# Fitting a helical minibinder to single-stranded DNA-binding protein

A binder for this site has to make helices fit against β-strands and loops on which charged, hydroxyl-bearing and nonpolar side chains sit close together. Covering such a surface shuts out water, which favors the nonpolar groups but can leave the polar ones needing new partners.

The target was single-stranded DNA-binding protein: MSVNKVILVGNLGKDPELRYTASGTAVANFSLATTERYKDRDGNSQEKTEWHNIVAWRQLAEICGKYLSKGRQVYIEGKIQTRSYEDRDGNRRYITEIVADQMQMLGRPGDDNSGGGGGYQRREPHPERQERPASNNQPQQNQYEEPPFNPDDDIPF

The starting design was a 65-residue minibinder: SYEEEEKEEKLKEFKELYKIRKEWYKKYGNDEYADNITDEVMIDLLKPHFADISDEELREAIKEL

Predicted starting complex, target first:
Amino acid sequence: MSVNKVILVGNLGKDPELRYTASGTAVANFSLATTERYKDRDGNSQEKTEWHNIVAWRQLAEICGKYLSKGRQVYIEGKIQTRSYEDRDGNRRYITEIVADQMQMLGRPGDDNSGGGGGYQRREPHPERQERPASNNQPQQNQYEEPPFNPDDDIPF
Amino acid sequence: SYEEEEKEEKLKEFKELYKIRKEWYKKYGNDEYADNITDEVMIDLLKPHFADISDEELREAIKEL
């Protein structure tokens, strides 16, 4: 017996895309950024952002598609799947996805609940109606320009 | 009979999900390389939702797309 489990806390890179089949099966896709801060050997603060491709199915997909939006912080639990293919240049490329089993909404984007100090609200259940695009909070720190990774420090094993 | 009708509905759903997932790979990968994702990759990604249908039947359904 083995374990395939992923646990992430991060922020959405874009609004989820939610689709339905004719029979009503829902599937959703979004990207999630996790950022690690550390000090390099010179004492300078550095950030490393990893992007995760999240897929959710059925009821969870509907919840994600209706209540999440770009920038929202969430807890994701799921399993990882990786497949490869060859691109047109002959390079081996990999597709890695996290199939979500659970999602919990955390602090809202633009919400100034300071770090869970104020109340007991770890998440808020929201009504199911939100077909209007959420307020577009695209934080500028949602940087797509990752810094060059440092290979000596980037892979501890 | 009932099992045949259920399988036909599952194959129809598989084809819809195949189109959706392939479209998503185009959006999030290199555009032309999304067309190079093999049917085997697509089957493997979707198979947990269609475990009662053989890979050969899923391949045949893809040919109808």

All structures and effects on binding here are computed estimates, untested by experiment. A script chose the swaps, applying each set to the best binder so far, which I call the working design. Swaps always refer to the binder.

## 1. E13D/K22L/L45F

E13D/K22L/L45F was predicted to benefit binding relative to the starting design. In helix 1, E13 had touched target T21 and T25, hydrogen-bonding to the latter, whereas the shorter D13 hydrogen-bonded to both and to target S23. In helix 3, L45 had met only target R83, while F45 also reached target Q81, I95 and E97. Position 22 made no lasting contact either way.

A carboxylate among hydroxyls and a ring across long side chains are both plausible gains, but their shares could not be separated. All three swaps were carried forward.

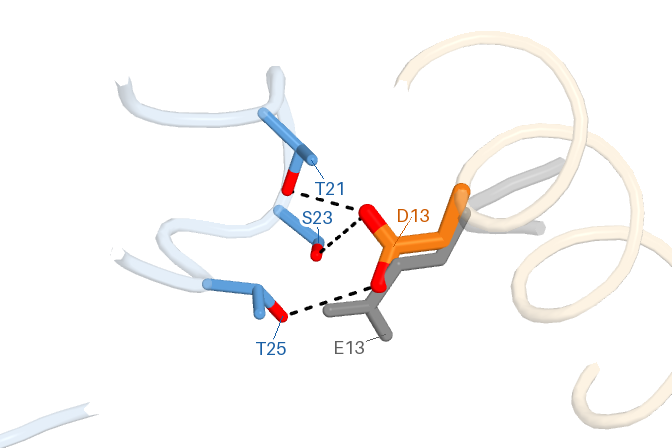
E13D beside target T21, S23 and T25, with the old side chain gray, the new one orange and target residues blue. Only one of the repeated predictions is pictured each time, with dashes for its possible hydrogen bonds; only those that persist from model to model count as bonds in the text.

## 2. W24N/Y28S/F45S

With W24N/Y28S/F45S applied, predicted binding fell sharply, and the binder could not be placed reliably. In helix 1, W24 had covered target E17, R19, V27, A28 and N29, and Y28 had leaned on target K14. Both had hydrogen-bonded to target E17. Replacing these rings and F45 with small polar groups probably removed too much contact surface, though no single swap could be blamed.

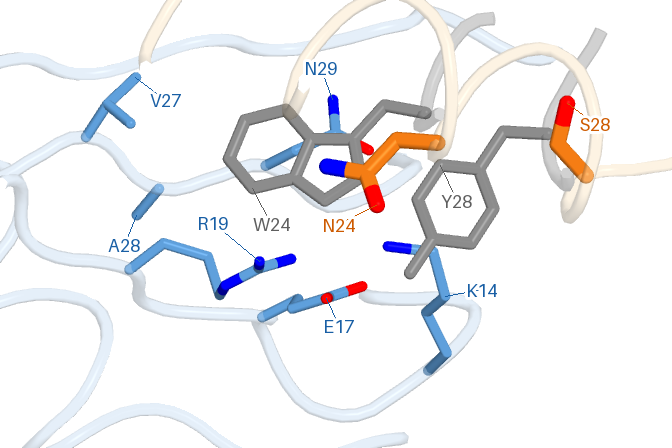
W24N and Y28S overlaid on the earlier pose, near target K14, E17, R19, V27 and N29.

## 3. N30M

With N30M in place, the binder roughly matched the working design in predicted binding. N30, in the loop after helix 1, had no persistent partner. Methionine reached target I95, a reasonable nonpolar pairing, but binder R21 lost contact with target V55. The two effects may have canceled, and the swap was not kept.

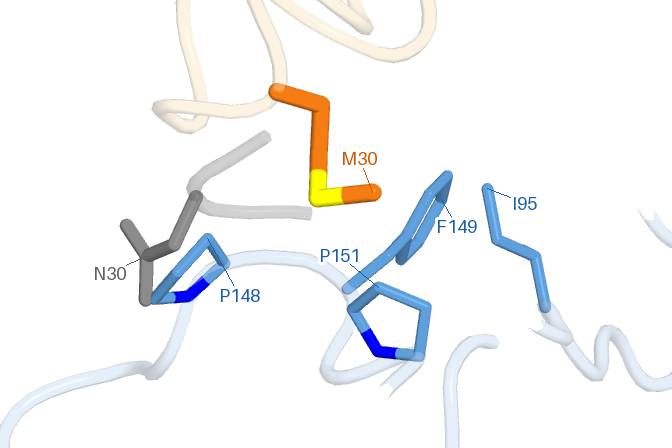
N30M with target I95, P148, F149 and P151.

## 4. L46F

In the L46F variant, the binder's modeled hold on the target was much weaker. L46 in helix 3 had rested against target W57, and with phenylalanine no dependable pose emerged. Two aromatic rings can pair well, but this space probably suited a smaller, branched side chain.

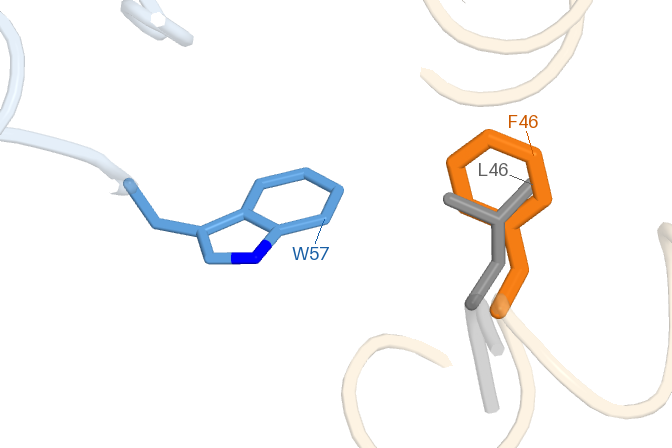
L46F next to target W57.

## 5. L17S

L17S was predicted to impair binding severely. L17 in helix 1 had lain against target T21 and W57, and the serine variant had no well-defined placement. Serine is too small and polar to cover an indole ring as leucine does, which likely explains the loss.

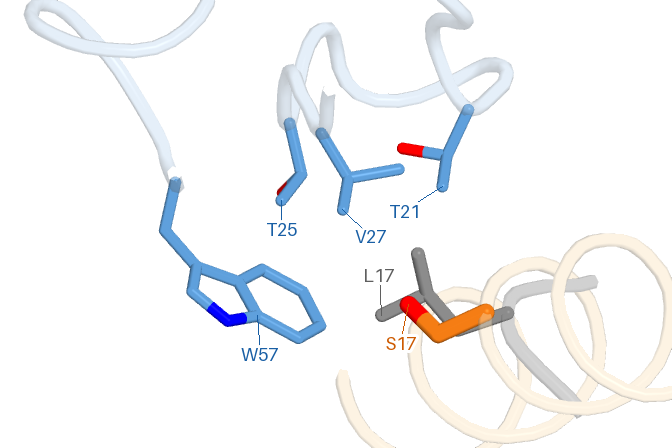
L17S overlaid on the earlier pose, with target T21, T25, V27 and W57.

## 6. L17P/I20D

Relative to the working design, L17P/I20D looked highly detrimental to modeled binding, and the pose became uncertain. Besides the contacts of L17, the pair gave up that of I20, one helical turn along, with target R19. Proline can break a helix, and aspartate, despite complementing arginine's charge, offers little nonpolar surface. Either could have been responsible.

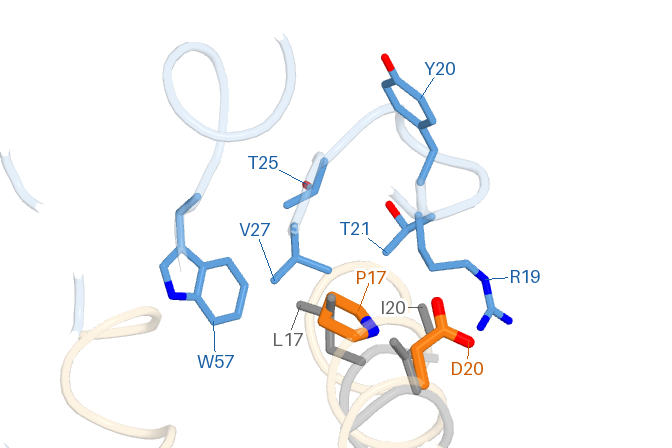
L17P and I20D overlaid on the earlier pose, near target R19, Y20, T21 and W57.

## 7. W24V

When W24V was applied alone, computed binding dropped steeply and no trustworthy pose remained. Valine could neither span the strand surface that tryptophan had covered nor donate a hydrogen bond to target E17. Its low helix propensity may have added to the cost.

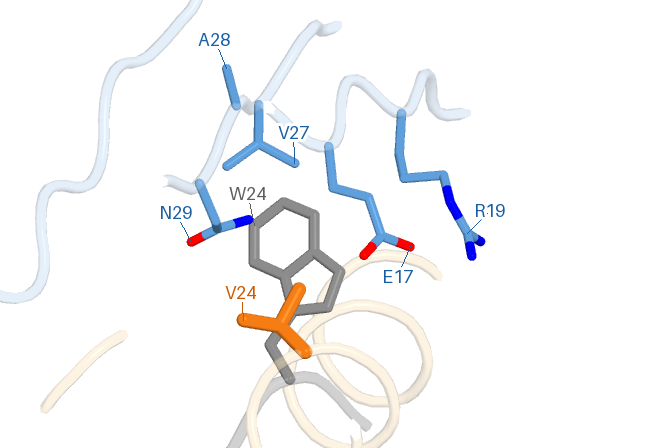
W24V with target E17, R19, V27, A28 and N29.

## 8. L17V/D44R

Carrying L17V/D44R, the binder fell far short of the working design in the prediction and lacked a reliable placement. Valine shortened the side chain facing target T21 and W57. In helix 3, D44 had formed a salt bridge with target R83, so arginine there risked repulsion. Both explanations were plausible, and this variant could not distinguish them.

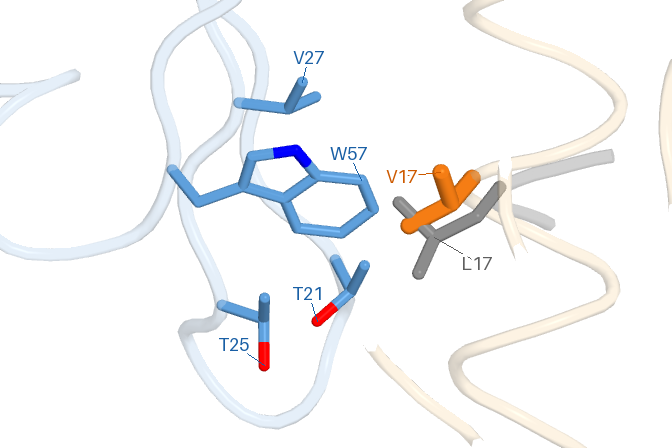
L17V with target T21, T25, V27 and W57.

## 9. Y28Q/H49M

In the Y28Q/H49M variant, the predicted hold was essentially unchanged. Q28 kept neither of the tyrosine's contacts with target K14 and E17. In helix 3, M49 gave up the histidine's hydrogen bond to target W57 but still touched that ring and also reached target R58. Neither original side chain seemed indispensable, although losses and gains may have balanced. The pair was set aside.

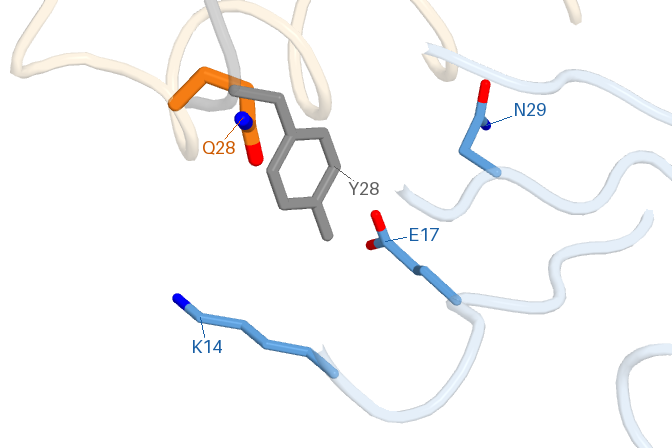
Y28Q near target K14, E17 and N29.

## 10. W24H/Y25H/Y28D

W24H/Y25H/Y28D made little difference to predicted binding. H24 kept the hydrogen bond to target E17 and the contact with target N29. Y25, also in helix 1, had touched target I95 and hydrogen-bonded to target E97, whereas H25 only grazed E97. D28 merely brushed target N53.

The binder shifted, with its R21 now hydrogen-bonding to target N29 and its N30 meeting target I95. Histidine may have preserved enough of tryptophan's character as a flat hydrogen-bond donor, helped by that rearrangement. These swaps were not kept.

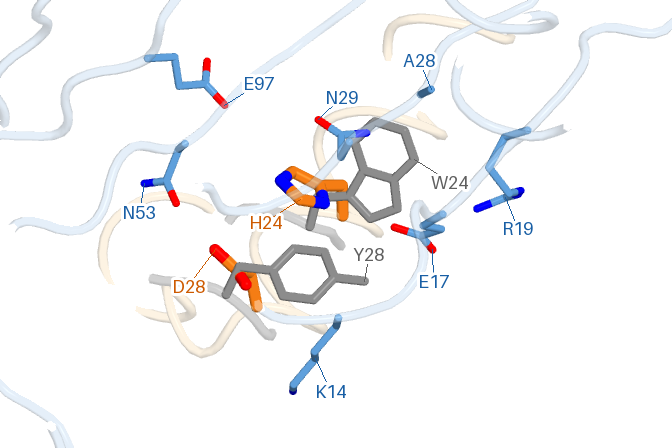
W24H and Y28D among target K14, E17, R19, N29, N53 and E97.

## 11. I20V

Compared with the working design, I20V was expected to be very harmful to binding. The swap removed just one carbon from the side chain against target R19, yet the binder could no longer be positioned with confidence. Isoleucine may have fitted the arginine's hydrocarbon stem closely, though that one contact hardly explains so large an effect.

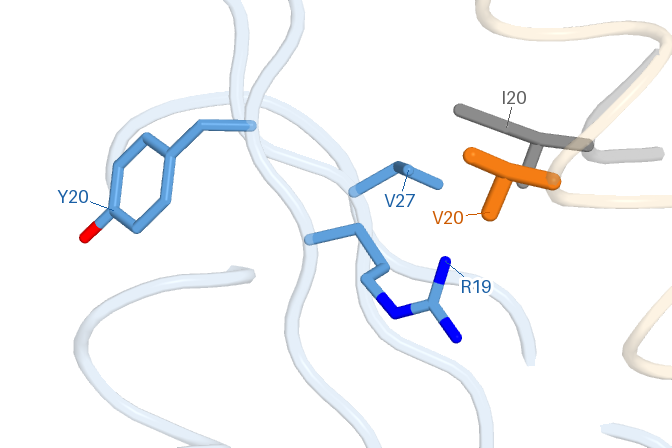
I20V with target R19, Y20 and V27.

## 12. R21L

With R21L applied, modeled binding stayed about flat. R21 in helix 1 had touched target V55 and formed a salt bridge with target E97, while leucine found no regular partner. The pose moved, bringing binder Y25 from target I95 to a hydrogen bond with target R83. The salt bridge was apparently replaceable, but with no gain, R21 stayed.

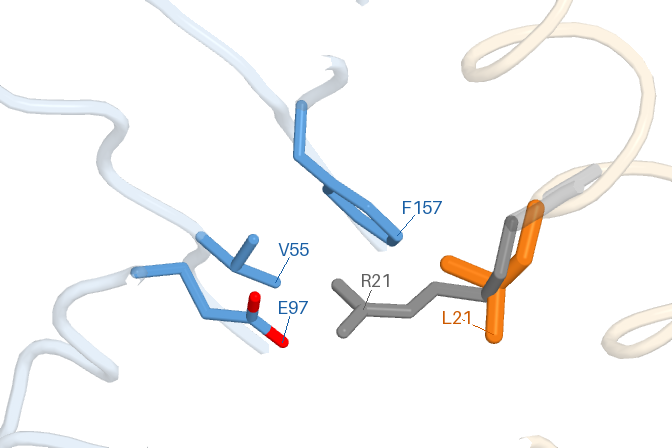
R21L near target V55, E97 and F157.

## 13. I20L

With I20L in place, the binder was predicted to underperform the working design by a wide margin, with no convincing pose. Leucine has the same size and much the same hydrophobicity as isoleucine but branches one carbon farther out. Taken with I20V, this suggested that the fit beside target R19 depended on both length and shape.

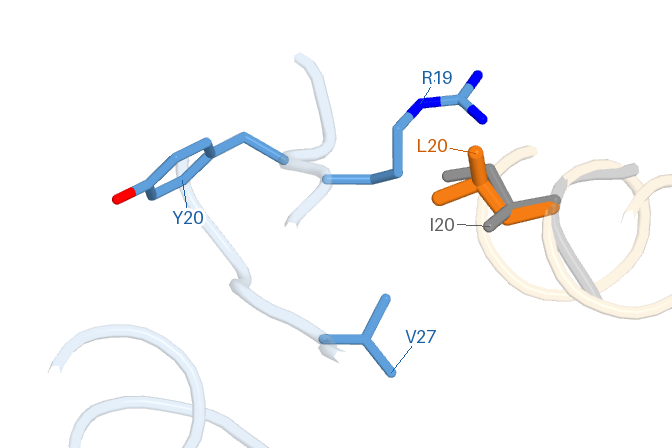
I20L overlaid on the earlier pose, with target R19, Y20 and V27.

## 14. W24R/K27F

In the W24R/K27F variant, the computed hold was far weaker and the placement unresolved. K27 in helix 1 had formed a salt bridge with target E17, which phenylalanine cannot do. Arginine at 24 might have paired with that glutamate, but it also replaced a ring with a positive charge near target R19. The two effects could not be untangled.

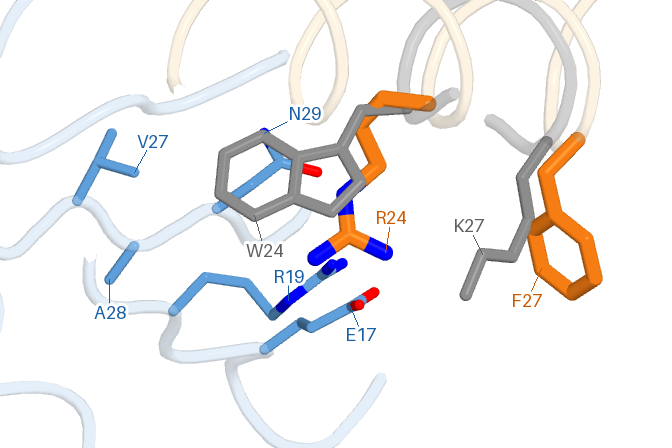
W24R and K27F overlaid on the earlier pose, near target E17, R19, V27 and N29.

## 15. E23R

E23R greatly impaired predicted binding and left the pose in doubt. E23 in helix 1 had formed a salt bridge with target R19 while sitting near the like charge of target E17. Reversing the charge could have relieved that repulsion, but the pairing with R19 apparently mattered more.

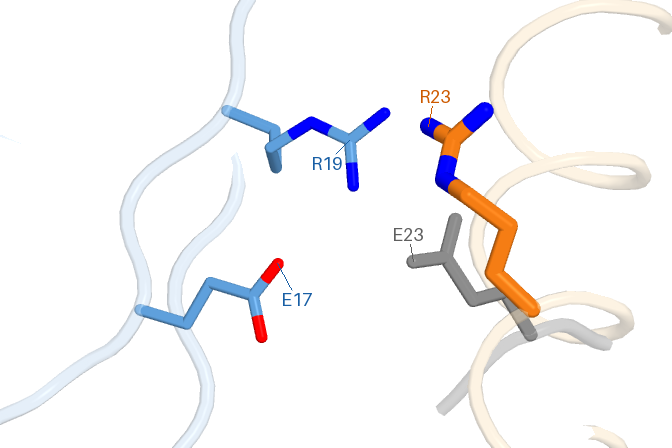
E23R overlaid on the earlier pose, with target E17 and R19.

## 16. Y33V

Relative to the working design, Y33V was likely beneficial for binding in the model. Y33 in helix 2 had lain against target D87, whereas valine only skimmed target Y85 and I95. Binder E32 gained a salt bridge with target R93, and binder Y25 lost its hydrogen bond to target E97. Valine's own contacts explained little, so removing bulk may have let its neighbors settle better. Y33V was carried forward.

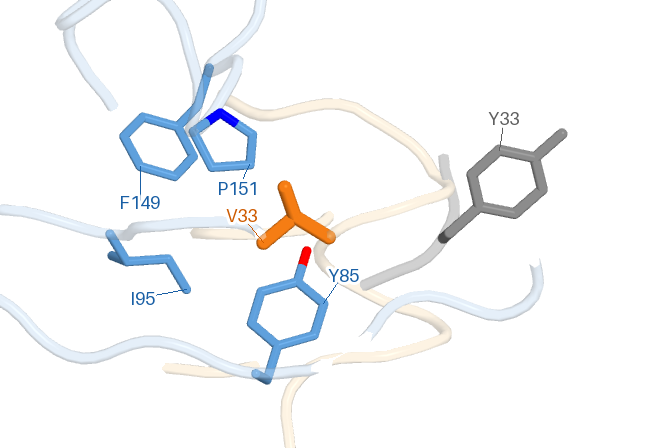
Y33V near target Y85, I95, F149 and P151, with the previous binder overlaid on the new pose.

## 17. Y28N/N30M

When Y28N/N30M was applied, predicted binding went up. Y28 had contacted target K14, E17 and F157, and N30 had only brushed target P151. Both replacements turned to target N53, with N28 hydrogen-bonding to it and M30 lying against it.

The binder moved as well. Its E32 hydrogen-bonded to target Y85 and its V33 settled onto target I95, while its W24 lost the hydrogen bond to target E17 and the contacts with target R19 and V27. N30M had been neutral on an earlier background, so the gain could have come from Y28N, the pairing or the new context. Both swaps were kept.

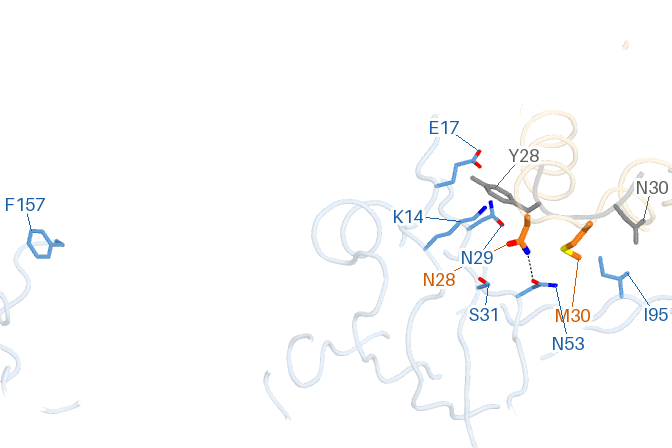
Y28N and N30M with target K14, E17, N29, S31, N53, I95 and F157.

## 18. D44S

With D44S in place, the binder outperformed the working design in the prediction. Serine stayed against target R83 and replaced the salt bridge with a hydrogen bond. A hydroxyl costs less to remove from water than a carboxylate, which may have outweighed the lost attraction. D44S joined the working design.

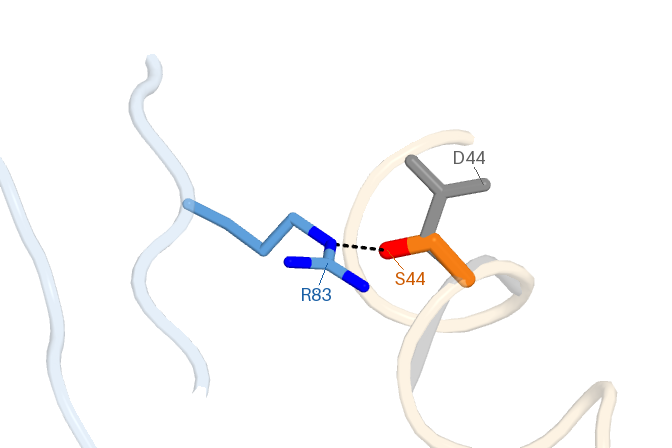
D44S beside target R83, with the previous binder overlaid on the new pose.

## 19. F45Q

In the F45Q variant, the modeled hold was much weaker. F45 had spanned target R83, I95 and E97, whereas glutamine offered only a hydrogen bond to E97. The pose shifted, and binder N36 lost its hydrogen bond to the backbone of target R88. One polar link was apparently a poor trade for broad nonpolar coverage, so F45 stayed.

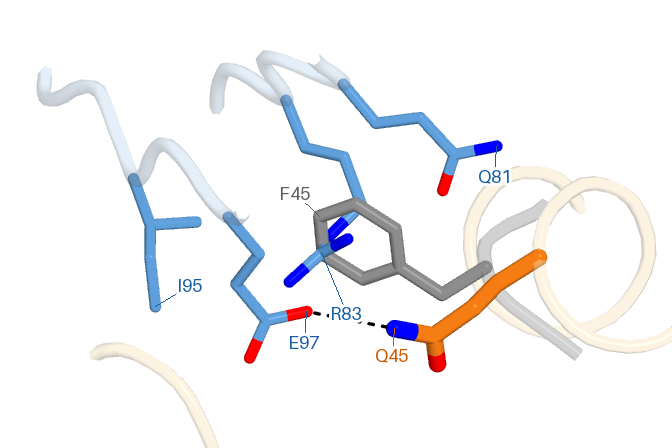
F45Q with target Q81, R83, I95 and E97.

## The resulting design and what the target wants

The best design was variant 18, which carried E13D/K22L/Y28N/N30M/Y33V/D44S/L45F. It had a confidently modeled interface and was predicted to bind far better than the start.

Its sequence was: SYEEEEKEEKLKDFKELYKIRLEWYKKNGMDEVADNITDEVMISFLKPHFADISDEELREAIKEL

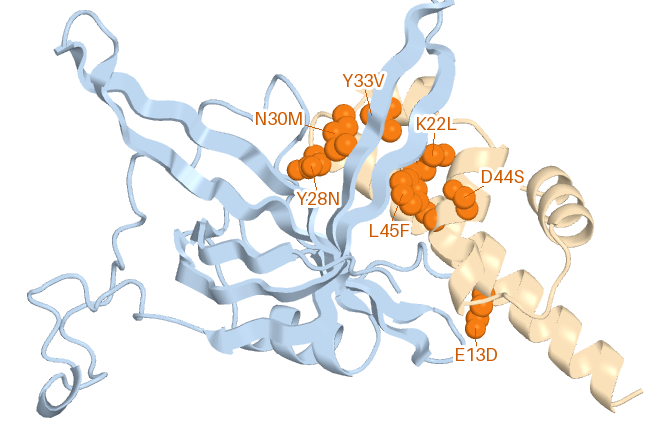
The final complex, with the target pale blue, the binder pale orange and side chains that differ from the start as orange spheres.

The predictions favored a core of well-fitted nonpolar side chains: leucines at binder positions 17 and 46 against target W57, isoleucine at 20 against target R19, and phenylalanine at 45 across target R83, I95 and E97. Position 24 favored a ring near target E17 and N29, with tryptophan retained and histidine tolerated in one combination.

Around that core, they favored glutamate at binder position 23 for target R19, a small hydroxyl at 44 for target R83, and a compact side chain at 33 near target I95. Binder D13 among the target's loop hydroxyls and binder N28 and M30 at target N53 also belonged to the preferred design, though their benefits appeared only in combinations. Binder positions 21, 25, 28 and 49 looked more forgiving.

The changes to avoid, by these predictions, were small or polar replacements at 17 and 45, valine at 24, extra bulk at 46, a positive charge at 23, and even conservative swaps at 20.